Substitutions in a nanobody against bacteriophage Gp15

The target is the bacteriophage Gp15 protein from Bacillota, or possibly one domain of it. The site is a largely helical surface with neighbouring loops, mixing hydrophobic and charged side chains. All structures here were modelled, so every effect on binding is a prediction rather than a measurement.

Target sequence: MNLLIDLAPITVDIDGIEYGINSDFRTSILFELLMQDNEINEEYKIINALELYYPVVPTNINEAVEKILWFYRCGKDISYQKRNAKCKGGTQIYSFEHDDDYIYSAFLDQYGVDLQDIDYLHWWKFKAMFKSLKEDNEIVKIMGYRSIDLSKIKAKEEKMHYRKMKELYKIPKNISASEEAKLKNIEEALLSGKDLMNLL

Starting nanobody, 118 residues: QVQLQESGGGLVQAGGSLRLSCAASGTIFSLYDFGWYRQAPGKERELVAGIDTDGDTNYADSVKSRFTISRDNAKNTVYLQMNSLKPEDTAVYYCAADYMFSFEEDYWGQGTQVTVSS

Computed backbone of the complex, before any changes:
């Protein structure tokens, strides 16, 4: 797929049938937030993802899910070719939930696009524009702070500065309901003097 | 629950080849990044090769050009092709899975022993 030659897709083909797919960037942001929610089991995530993306849900569920992932990844296929890439360092660099103000402002400043005022922007175009945000945007600076490897910084003052910035822009993590229940039970046992070994 | 089962380990002569397999179950395979790790006796566990949901790969310097990681989404299986094996490749090899939308703890297999004799 080449955005200069081909129109970004608004349908997917499953078993020879063309299905509409909700291609607005907001749908894919909601999908990402859904899939990141630790409180939702995988089966429920899939049911909601299908309803998010398909006005008419295909009967071939396995292929429907594969097409959602293909669409979300902007049409990239798994390659035989070895590439530099990724093993995640575990650090989240941006969050559509936490960084929404910065992302909104960056699109307005750089592109003159008010994301609150547009009726439609295709997800693939949104992603291309997001990836092309320049370094003078606050969101790009923040992503840089989150991703920087402190062990490679020689100057102590510079390292201290980036350490402070990493902490300032740290993405908050949610505690699961199961973990909250455990913590509450431990707290109650400590306050009442009960044996903590029974709470495990 | 994600369950990972490694296979394909064993004893092999230096210069030989092995292919490790990691079968994933209890999950939707396409949602996960995978990696092969190894741990030799008395050493820390180290990343050998990784492959993401887009199929992009990365390798430890010690195994570049000799090892190839791949994934087959139709078979829910990750492979590690190990060529030109050396005695220092002797280790327990572990498959690990990382949910593409999470930045939390990986899931691990039980491991498979690879022994390379000189």
């Amino acid at each position: 797929m080449n955005l200069l030659i081909d129109l970004a897709p608004i349908t997917v083909d499953i078993d020879g049938i063309e299905y509409g797919i909700n291609s607005d960037f907001r749908t894919s942001i909601l999908f990402e937030l859904l899939m990141q929610d630790n409180e939702i089991n995988e089966e429920y995530k899939i049911i909601n993802a299908l309803e998010l993306y398909y006005p008419v849900v295909p009967t071939n569920i396995n292929e429907a899910v594969e097409k959602i992932l293909w669409f979300y990844r902007c049409g990239k296929d798994i390659s035989y070719q070895k590439r530099n890439a990724k093993c995640k360092g575990g650090t989240q660099i941006y969050s559509f939930e936490h960084d929404d103000d910065y992302i909104y402002s960056a699109f307005l400043d750089q592109y003159g696009v008010d994301l609150q005022d547009i009726d439609y922007l295709h997800w693939w175009k949104f992603k291309a524009m997001f990836k092309s945000l320049k370094e003078d945007n606050e969101i790009v600076k923040i992503m840089g702070y989150r991703s920087i490897d402190l062990s490679k910084i020689k100057a102590k003052e510079e390292k201290m500065h980036y350490r402070k910035m990493k902490e300032l822009y740290k993405i908050p993590k949610n505690i699961s309901a199961s973990e909250e229940a455990k913590l509450k039970n431990i707290e109650e046992a400590l306050l009442s003097g009960k044996d903590l070994m029974n709470l495990l | 629950q994600v369950q990972l089962q490694e296979s394909g380990g064993g004893l092999v002569q230096a210069g030989g080849s092995l292919r490790l397999s990691c079968a994933a179950s209890g999950t939707i395979f396409s949602l996960y990044d995978f990696g092969w790790y190894r741990q030799a006796p008395g050493k820390e566990r180290e990343l050998v090769a990784g492959i993401d949901t887009d199929g992009d790969t990365n390798y430890a310097d010690s195994v570049k050009s000799r090892f190839t990681i791949s994934r087959d989404n139709a078979k829910n299986t990750v492979y590690l092709q190990m060529n030109s094996l050396k005695p220092e490749d002797t280790a327990v090899y572990y498959c690990a899975a990382d949910y593409m939308f999470s930045f939390e703890e990986d899931y691990w297999g039980q491991g498979t022993q690879v022994t390379v004799s000189s």

Numbering runs sequentially along each chain, without an antibody scheme. Substitutions are always in the binder, and the residues they touch belong to the target. The starting nanobody served as the running best until something beat it.

The first design was Ile28Pro + Leu31Ile, in CDR1. Ile28 hydrogen-bonded through its backbone to target Glu42 and lay against Ile46, while Leu31 touched Met35, Glu42 and Leu69. With this pair, the modelled complex seemed much more loosely bound, and no reliable pose emerged. Proline lacks a backbone NH and isoleucine branches close to the main chain, so either could have disturbed the loop's fit.

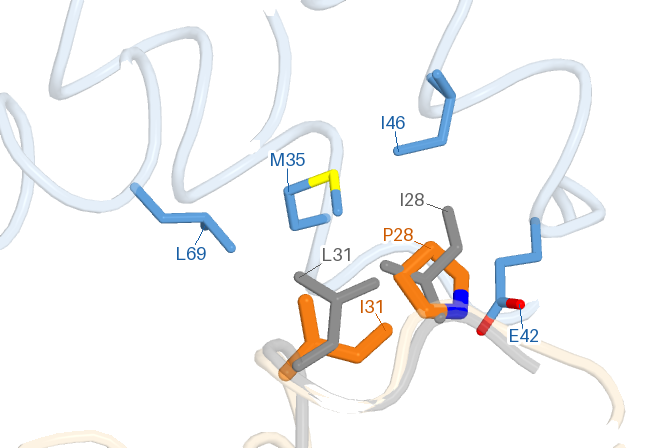
Ile28Pro + Leu31Ile overlaid on the earlier pose near Met35, Glu42, Ile46 and Leu69, with old side chains gray, new ones orange and target residues blue. Each close-up shows one of several predicted models, with close polar atoms joined by dashes; some don't hold up in repeat predictions, and the text doesn't count them.

Next came Thr53His + Phe103Leu. Thr53 in CDR2 made a backbone hydrogen bond to target Arg73, and Phe103 in CDR3 rested on Gly90, Thr91 and Gln92. Following these substitutions, predicted binding was sharply reduced. The binder could not be placed with confidence. Histidine may have crowded CDR2, or leucine may have covered the target loop less well than a flat ring.

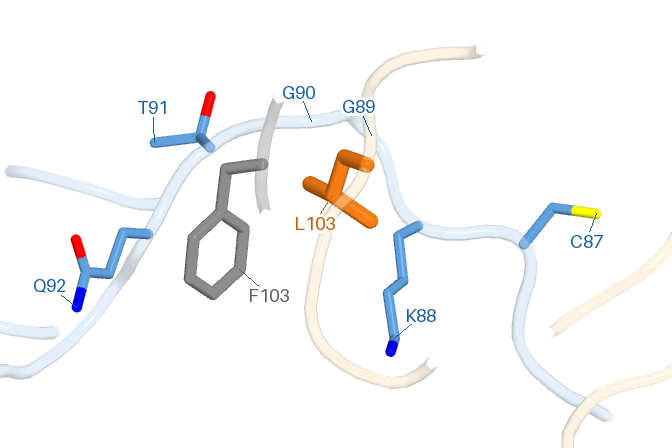
Phe103Leu overlaid on the earlier pose beside target Gly90, Thr91 and Gln92.

Asp52Asn + Asn58Thr changed two CDR2 residues: Asp52 had no lasting contact, and Asn58 touched target Cys87. Per the model, the pair probably lowered affinity a great deal. The binding geometry became uncertain, and the few contacts at stake do not explain so large a drop.

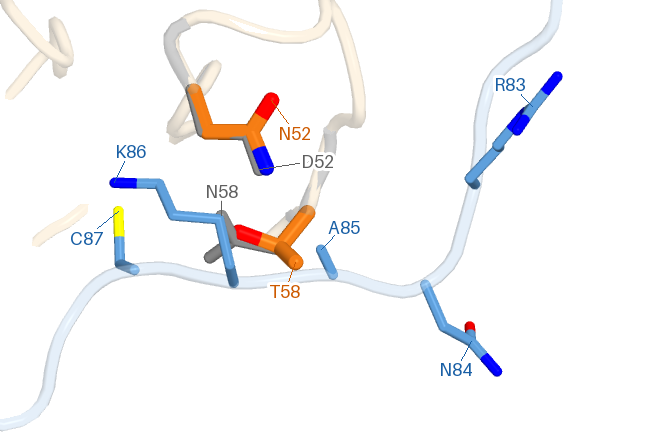
Asp52Asn + Asn58Thr overlaid on the earlier pose beside target Arg83 through Cys87.

Leu31Gln + Met100Asn replaced the leucine against target Met35, Glu42 and Leu69 and a CDR3 methionine against Tyr72. This variant's predicted affinity was far lower than the running best's, with no dependable pose. Polar amides are costly to bury without hydrogen-bond partners, which probably made them a poor match for this greasy patch.

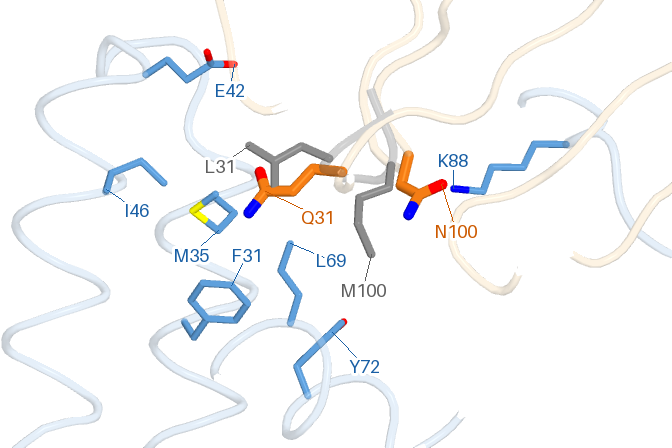
Leu31Gln + Met100Asn overlaid on the earlier pose near target Met35, Glu42, Leu69 and Tyr72.

Ser30Leu + Asp54Gly altered a CDR1 serine hydrogen-bonded to target Glu66 and a CDR2 aspartate salt-bridged to Arg73. Introduced into the binder, they gave an improved predicted affinity, and both were carried forward. In a shifted pose, Leu30 lay against Asn62, Val65 and Glu66, while Gly54 made no lasting contact. Binder Tyr32 settled against Glu42, and Asp56 exchanged its salt bridge with Arg83 for packing against Asp77. Added hydrophobic burial may have outweighed the lost polar bonds, though glycine's flexibility could also have helped.

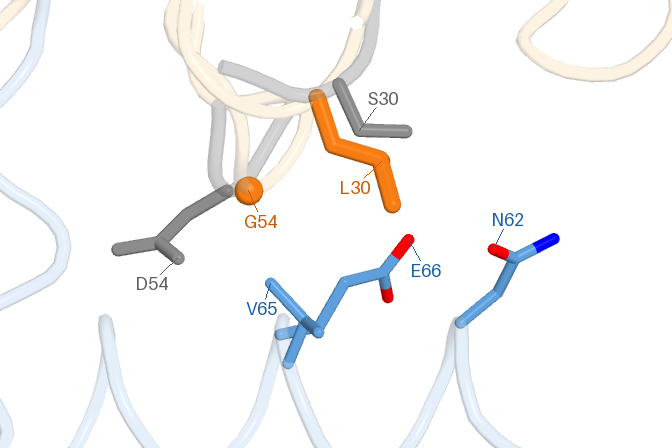
Ser30Leu + Asp54Gly beside target Asn62, Val65 and Glu66, with the old binder overlaid on the new pose.

Met100Leu + Phe101Val followed in CDR3. Met100 now touched target Leu69, and Phe101 sat among Phe31, Met35, Leu69 and Tyr72. In terms of predicted binding, this was a step backward from the running best. Leu100 touched Leu69 and Arg73, while Val101 lost Leu69 and gained a backbone hydrogen bond to Gln36. The pose moved, adding framework contacts but separating Leu30 from Glu66 and Asp56 from Asp77. Valine may have been too small for the space the ring had filled.

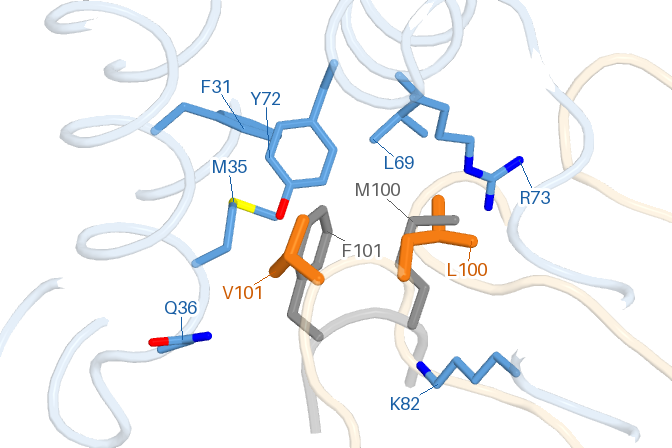
Met100Leu + Phe101Val among target Phe31, Met35, Gln36, Leu69, Tyr72 and Arg73.

Asp98Met + Ser102Tyr also changed CDR3, where Asp98 formed a salt bridge with target Lys88 and Ser102 had no regular partner. With these substitutions, the modelled complex seemed far more loosely bound, and its arrangement was unresolved. The lost charge pair is one possible cause, and crowding by the tyrosine is another.

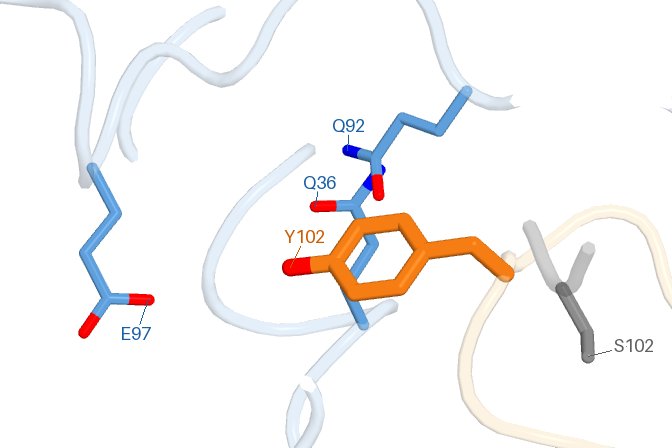
Ser102Tyr overlaid on the earlier pose near target Gln36, Gln92 and Glu97.

Asp98Tyr + Glu104Asp replaced that same partner of target Lys88, along with a CDR3 glutamate that made no lasting contact. Following this change, predicted binding was enhanced, and the design became the running best. The pose shifted, Tyr98 only grazed Lys86, and Asp104 packed against Lys173 and formed a salt bridge with it. The shorter acid may have presented its charge better, although neither substitution was tried alone. The Lys88 bridge was evidently dispensable here.

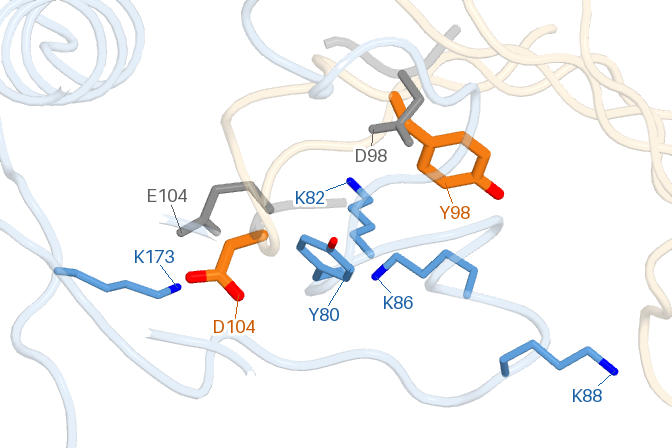
Asp98Tyr + Glu104Asp with target Lys86, Lys88 and Lys173.

Tyr98Pro + Phe103Asp changed the tyrosine grazing target Lys86 and the ring now resting on Gln81, Thr91 and Gln92. Per the model, this probably lowered affinity severely. No trustworthy pose was found. Proline may have distorted CDR3 just as the aspartate removed a broad packing surface.

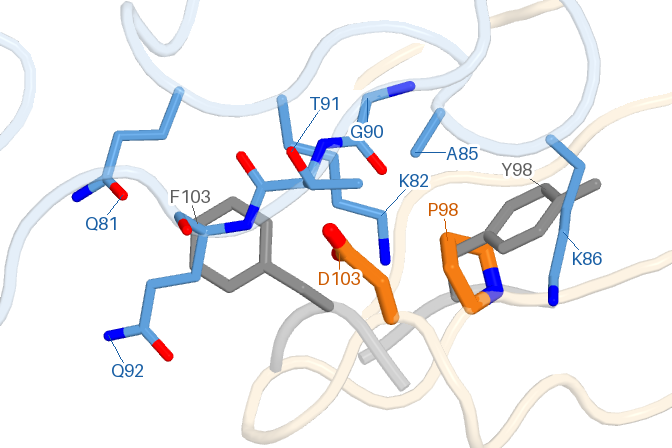
Tyr98Pro + Phe103Asp overlaid on the earlier pose near target Gln81, Lys86, Thr91 and Gln92.

In Leu30Ala + Leu31Phe, the first leucine had touched target Val65 and Glu66, and the second Met35, Glu42 and Ile46. The variant's predicted affinity was lower than the running best's. Ala30 only brushed Glu66 and Leu69, while the new phenylalanine reached Met35, Ile46, Val65 and Leu69. Binder Met100 gained Tyr72, but Tyr32 lost its packing against Glu42. The ring apparently did not compensate for the smaller neighbour and the looser hold around Glu42.

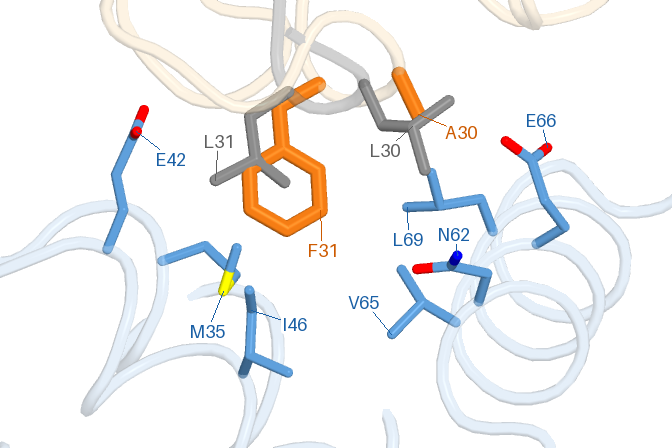
Leu30Ala + Leu31Phe with target Met35, Glu42, Ile46, Val65, Glu66 and Leu69.

Leu31Phe + Asp56Ser paired the same change at the leucine touching target Met35, Glu42 and Ile46 with one at the CDR2 aspartate against Asp77. Introduced into the binder, they left predicted affinity badly compromised. The pose shifted, and the phenylalanine kept Met35 and Glu42 but missed Ile46, while Ser56 still touched Asp77. Both designs with this ring fared worse, suggesting that position 31 was sensitive to shape as well as hydrophobicity.

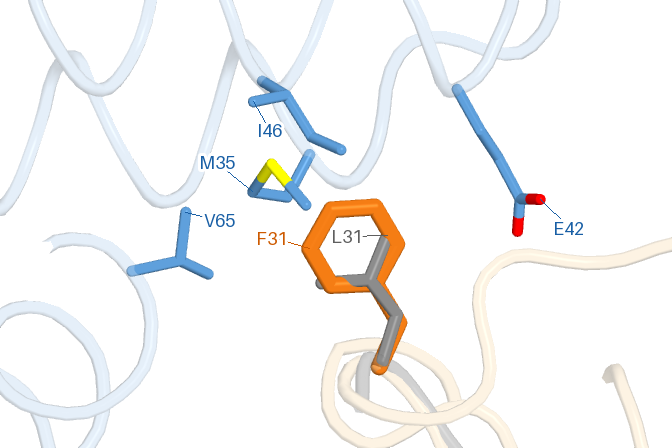
Leu31Phe with target Met35, Glu42, Ile46 and Val65.

Tyr98Asp + Phe103Asp put acids in place of the tyrosine near target Lys86 and the ring on Gln81, Thr91 and Gln92. For predicted binding, this was a step down from the running best. In a shifted pose, Asp98 formed a salt bridge with Lys86, and framework Leu47 reached Arg83. Asp103 lost Gln81 but kept Thr91 and Gln92, hydrogen-bonding to the latter's backbone. The new polar bonds probably failed to repay the lost aromatic surface and the cost of stripping water from the acids.

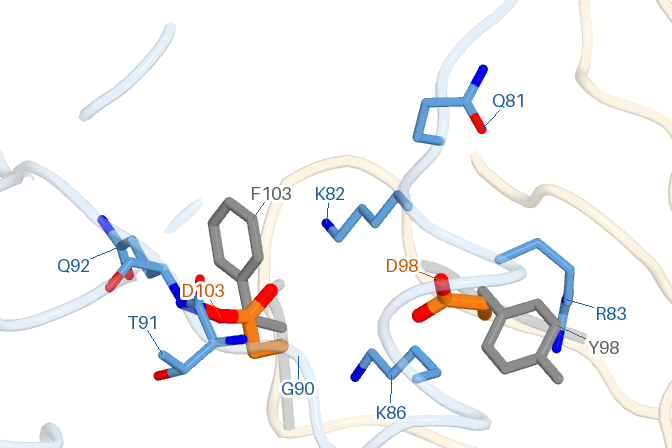
Tyr98Asp + Phe103Asp with target Gln81, Lys86, Thr91 and Gln92.

Tyr99Gly + Asp106Asn came next, in CDR3. Tyr99 lay against target Met35 and hydrogen-bonded to its backbone and to Lys45, whereas Asp106 had no steady partner. With this pair, the modelled complex seemed much less tightly bound. The binder adopted a different pose, with Gly99 just grazing Arg83 and Asn106 grazing Arg83 and Cys87. Removing the tyrosine likely cost an anchor that combined packing with directional bonds.

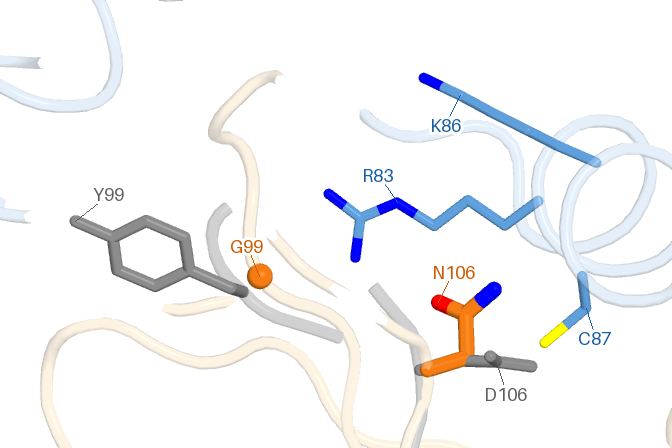
Tyr99Gly + Asp106Asn near target Arg83, Lys86 and Cys87, with the old binder overlaid on the new pose.

Leu31Glu + Ser102Asn changed the leucine against target Met35, Glu42 and Ile46 and the CDR3 serine without a regular partner. Following these substitutions, predicted binding fell steeply, and the model settled on no convincing pose. A carboxylate between hydrophobic residues and beside Glu42 would probably be both poorly solvated and repelled.

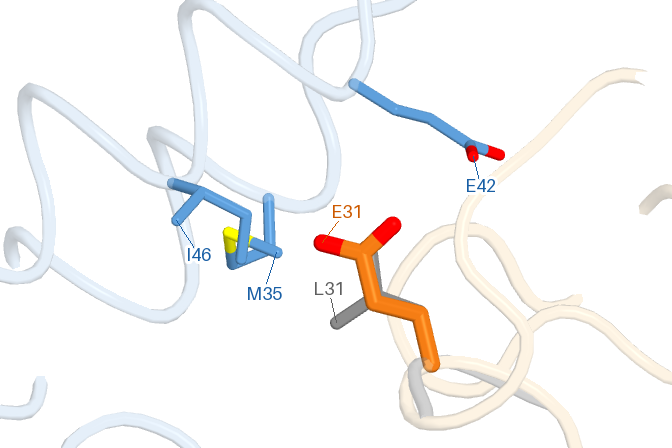
Leu31Glu overlaid on the earlier pose near target Met35, Glu42 and Ile46.

Ile28Glu + Thr53Gln replaced the isoleucine that touched target Glu42, Glu43 and Ile46, with a backbone bond to Glu42, and the threonine that now only brushed Leu69 and Arg73. Per the model, affinity probably dropped a long way. The placement was again unreliable, plausibly because the new acid faced two target glutamates.

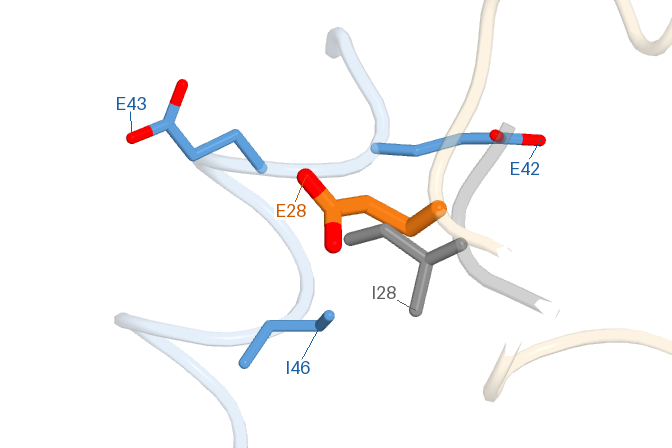
Ile28Glu with target Glu42, Glu43 and Ile46.

In Asn58His + Asp104Tyr, the asparagine no longer had a lasting contact, while the aspartate held the salt bridge to target Lys173. The variant's predicted affinity was far below the running best's. His58 grazed Gln81, Thr53 gained packing against Leu69, and Tyr104 touched Lys173 without pairing with its charge. This suggests that the charge mattered, although the histidine may share the blame.

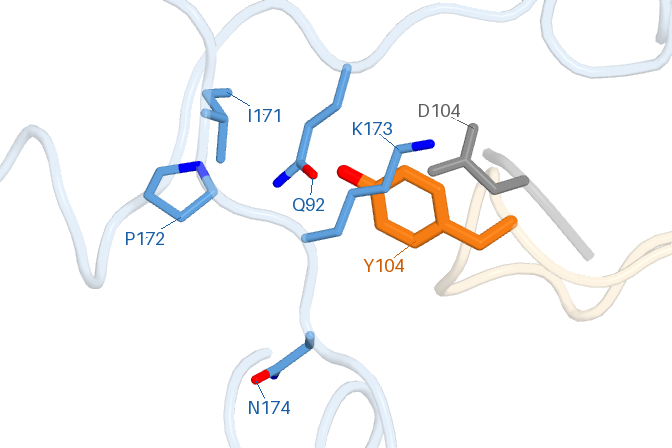
Asp104Tyr with target Gln92 and Ile171 through Asn174.

Asp33Gln + Asp52Ala neutralized a CDR1 acid with no steady contact and a CDR2 acid that just reached target Asp77. Introduced into the binder, they gave a weaker predicted affinity. The pose shifted so that Gln33, Ala52, Leu47 and Asn58 all touched target Tyr80, and Leu30 regained Asn62. These added contacts do not account for the decline.

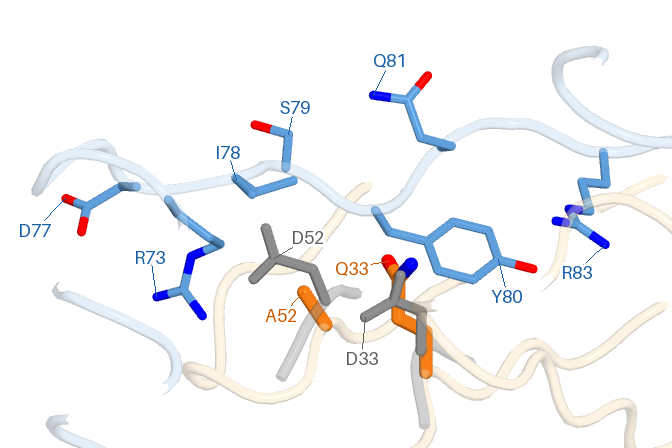
Asp33Gln + Asp52Ala with target Arg73 and Asp77 through Gln81.

Ile28Thr + Phe103Tyr added hydroxyls at the positions against target Glu42, Glu43 and Ile46 and against Gln81, Thr91 and Gln92. In terms of predicted binding, the design fell short of the running best. Thr28 kept the backbone bond to Glu42 and added another hydrogen bond to it but lost Glu43, while Tyr103 lost Gln81. Binder Tyr32 and Asp104 also stopped packing against Glu42 and Lys173, respectively. One extra hydrogen bond apparently did not offset the looser fit.

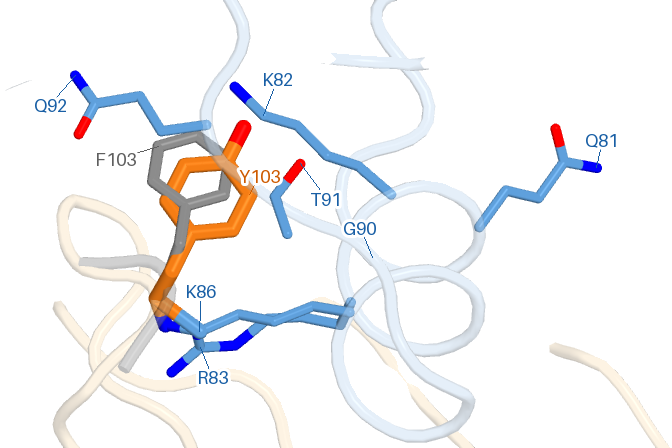
Phe103Tyr with target Gln81, Gly90, Thr91 and Gln92.

The best design overall was therefore Ser30Leu + Asp54Gly + Asp98Tyr + Glu104Asp. It was predicted to bind far better than the starting nanobody, with a confidently modelled interface.

Final sequence: QVQLQESGGGLVQAGGSLRLSCAASGTIFLLYDFGWYRQAPGKERELVAGIDTGGDTNYADSVKSRFTISRDNAKNTVYLQMNSLKPEDTAVYYCAAYYMFSFDEDYWGQGTQVTVSS

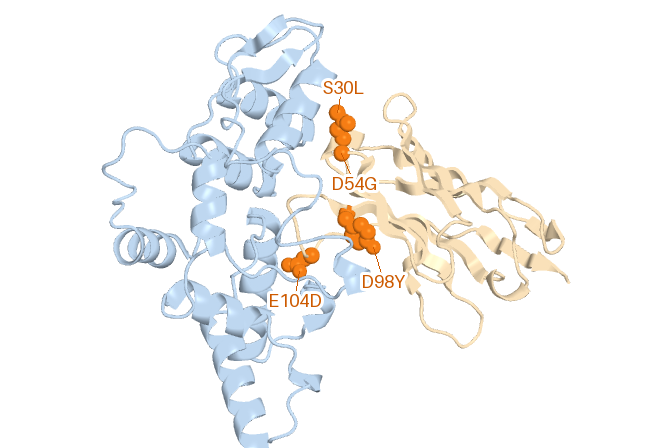
The whole final complex, with the target pale blue, the binder pale orange and the side chains that differ from the start as orange spheres.

Because substitutions came in pairs, the preferences at single positions remain inferences. In CDR1, the predictions favor hydrogen bonds from Thr27, Tyr32 and the Ile28 backbone to target Glu42, surrounded by aliphatic side chains: Ile28 against Ile46, Leu30 against Val65, and Leu31 against Met35 and Ile46. In CDR3, they favor Tyr99 bonding to Lys45 and the Met35 backbone, Met100 and Phe101 covering the hydrophobic patch around Leu69, Phe103 on Gln81, Thr91 and Gln92, and a short acid at 104 facing Lys173. CDR2 contributes little direct contact beyond Asp56 against Asp77, and framework Leu47 rests on Cys87.

The predictions argue against acids at binder positions 28 and 31, a polar group or ring at 31, proline at 28 or 98, and smaller replacements for the aromatics at 99, 101 and 103. They also discourage giving up close packing merely to gain a hydrogen bond or salt bridge.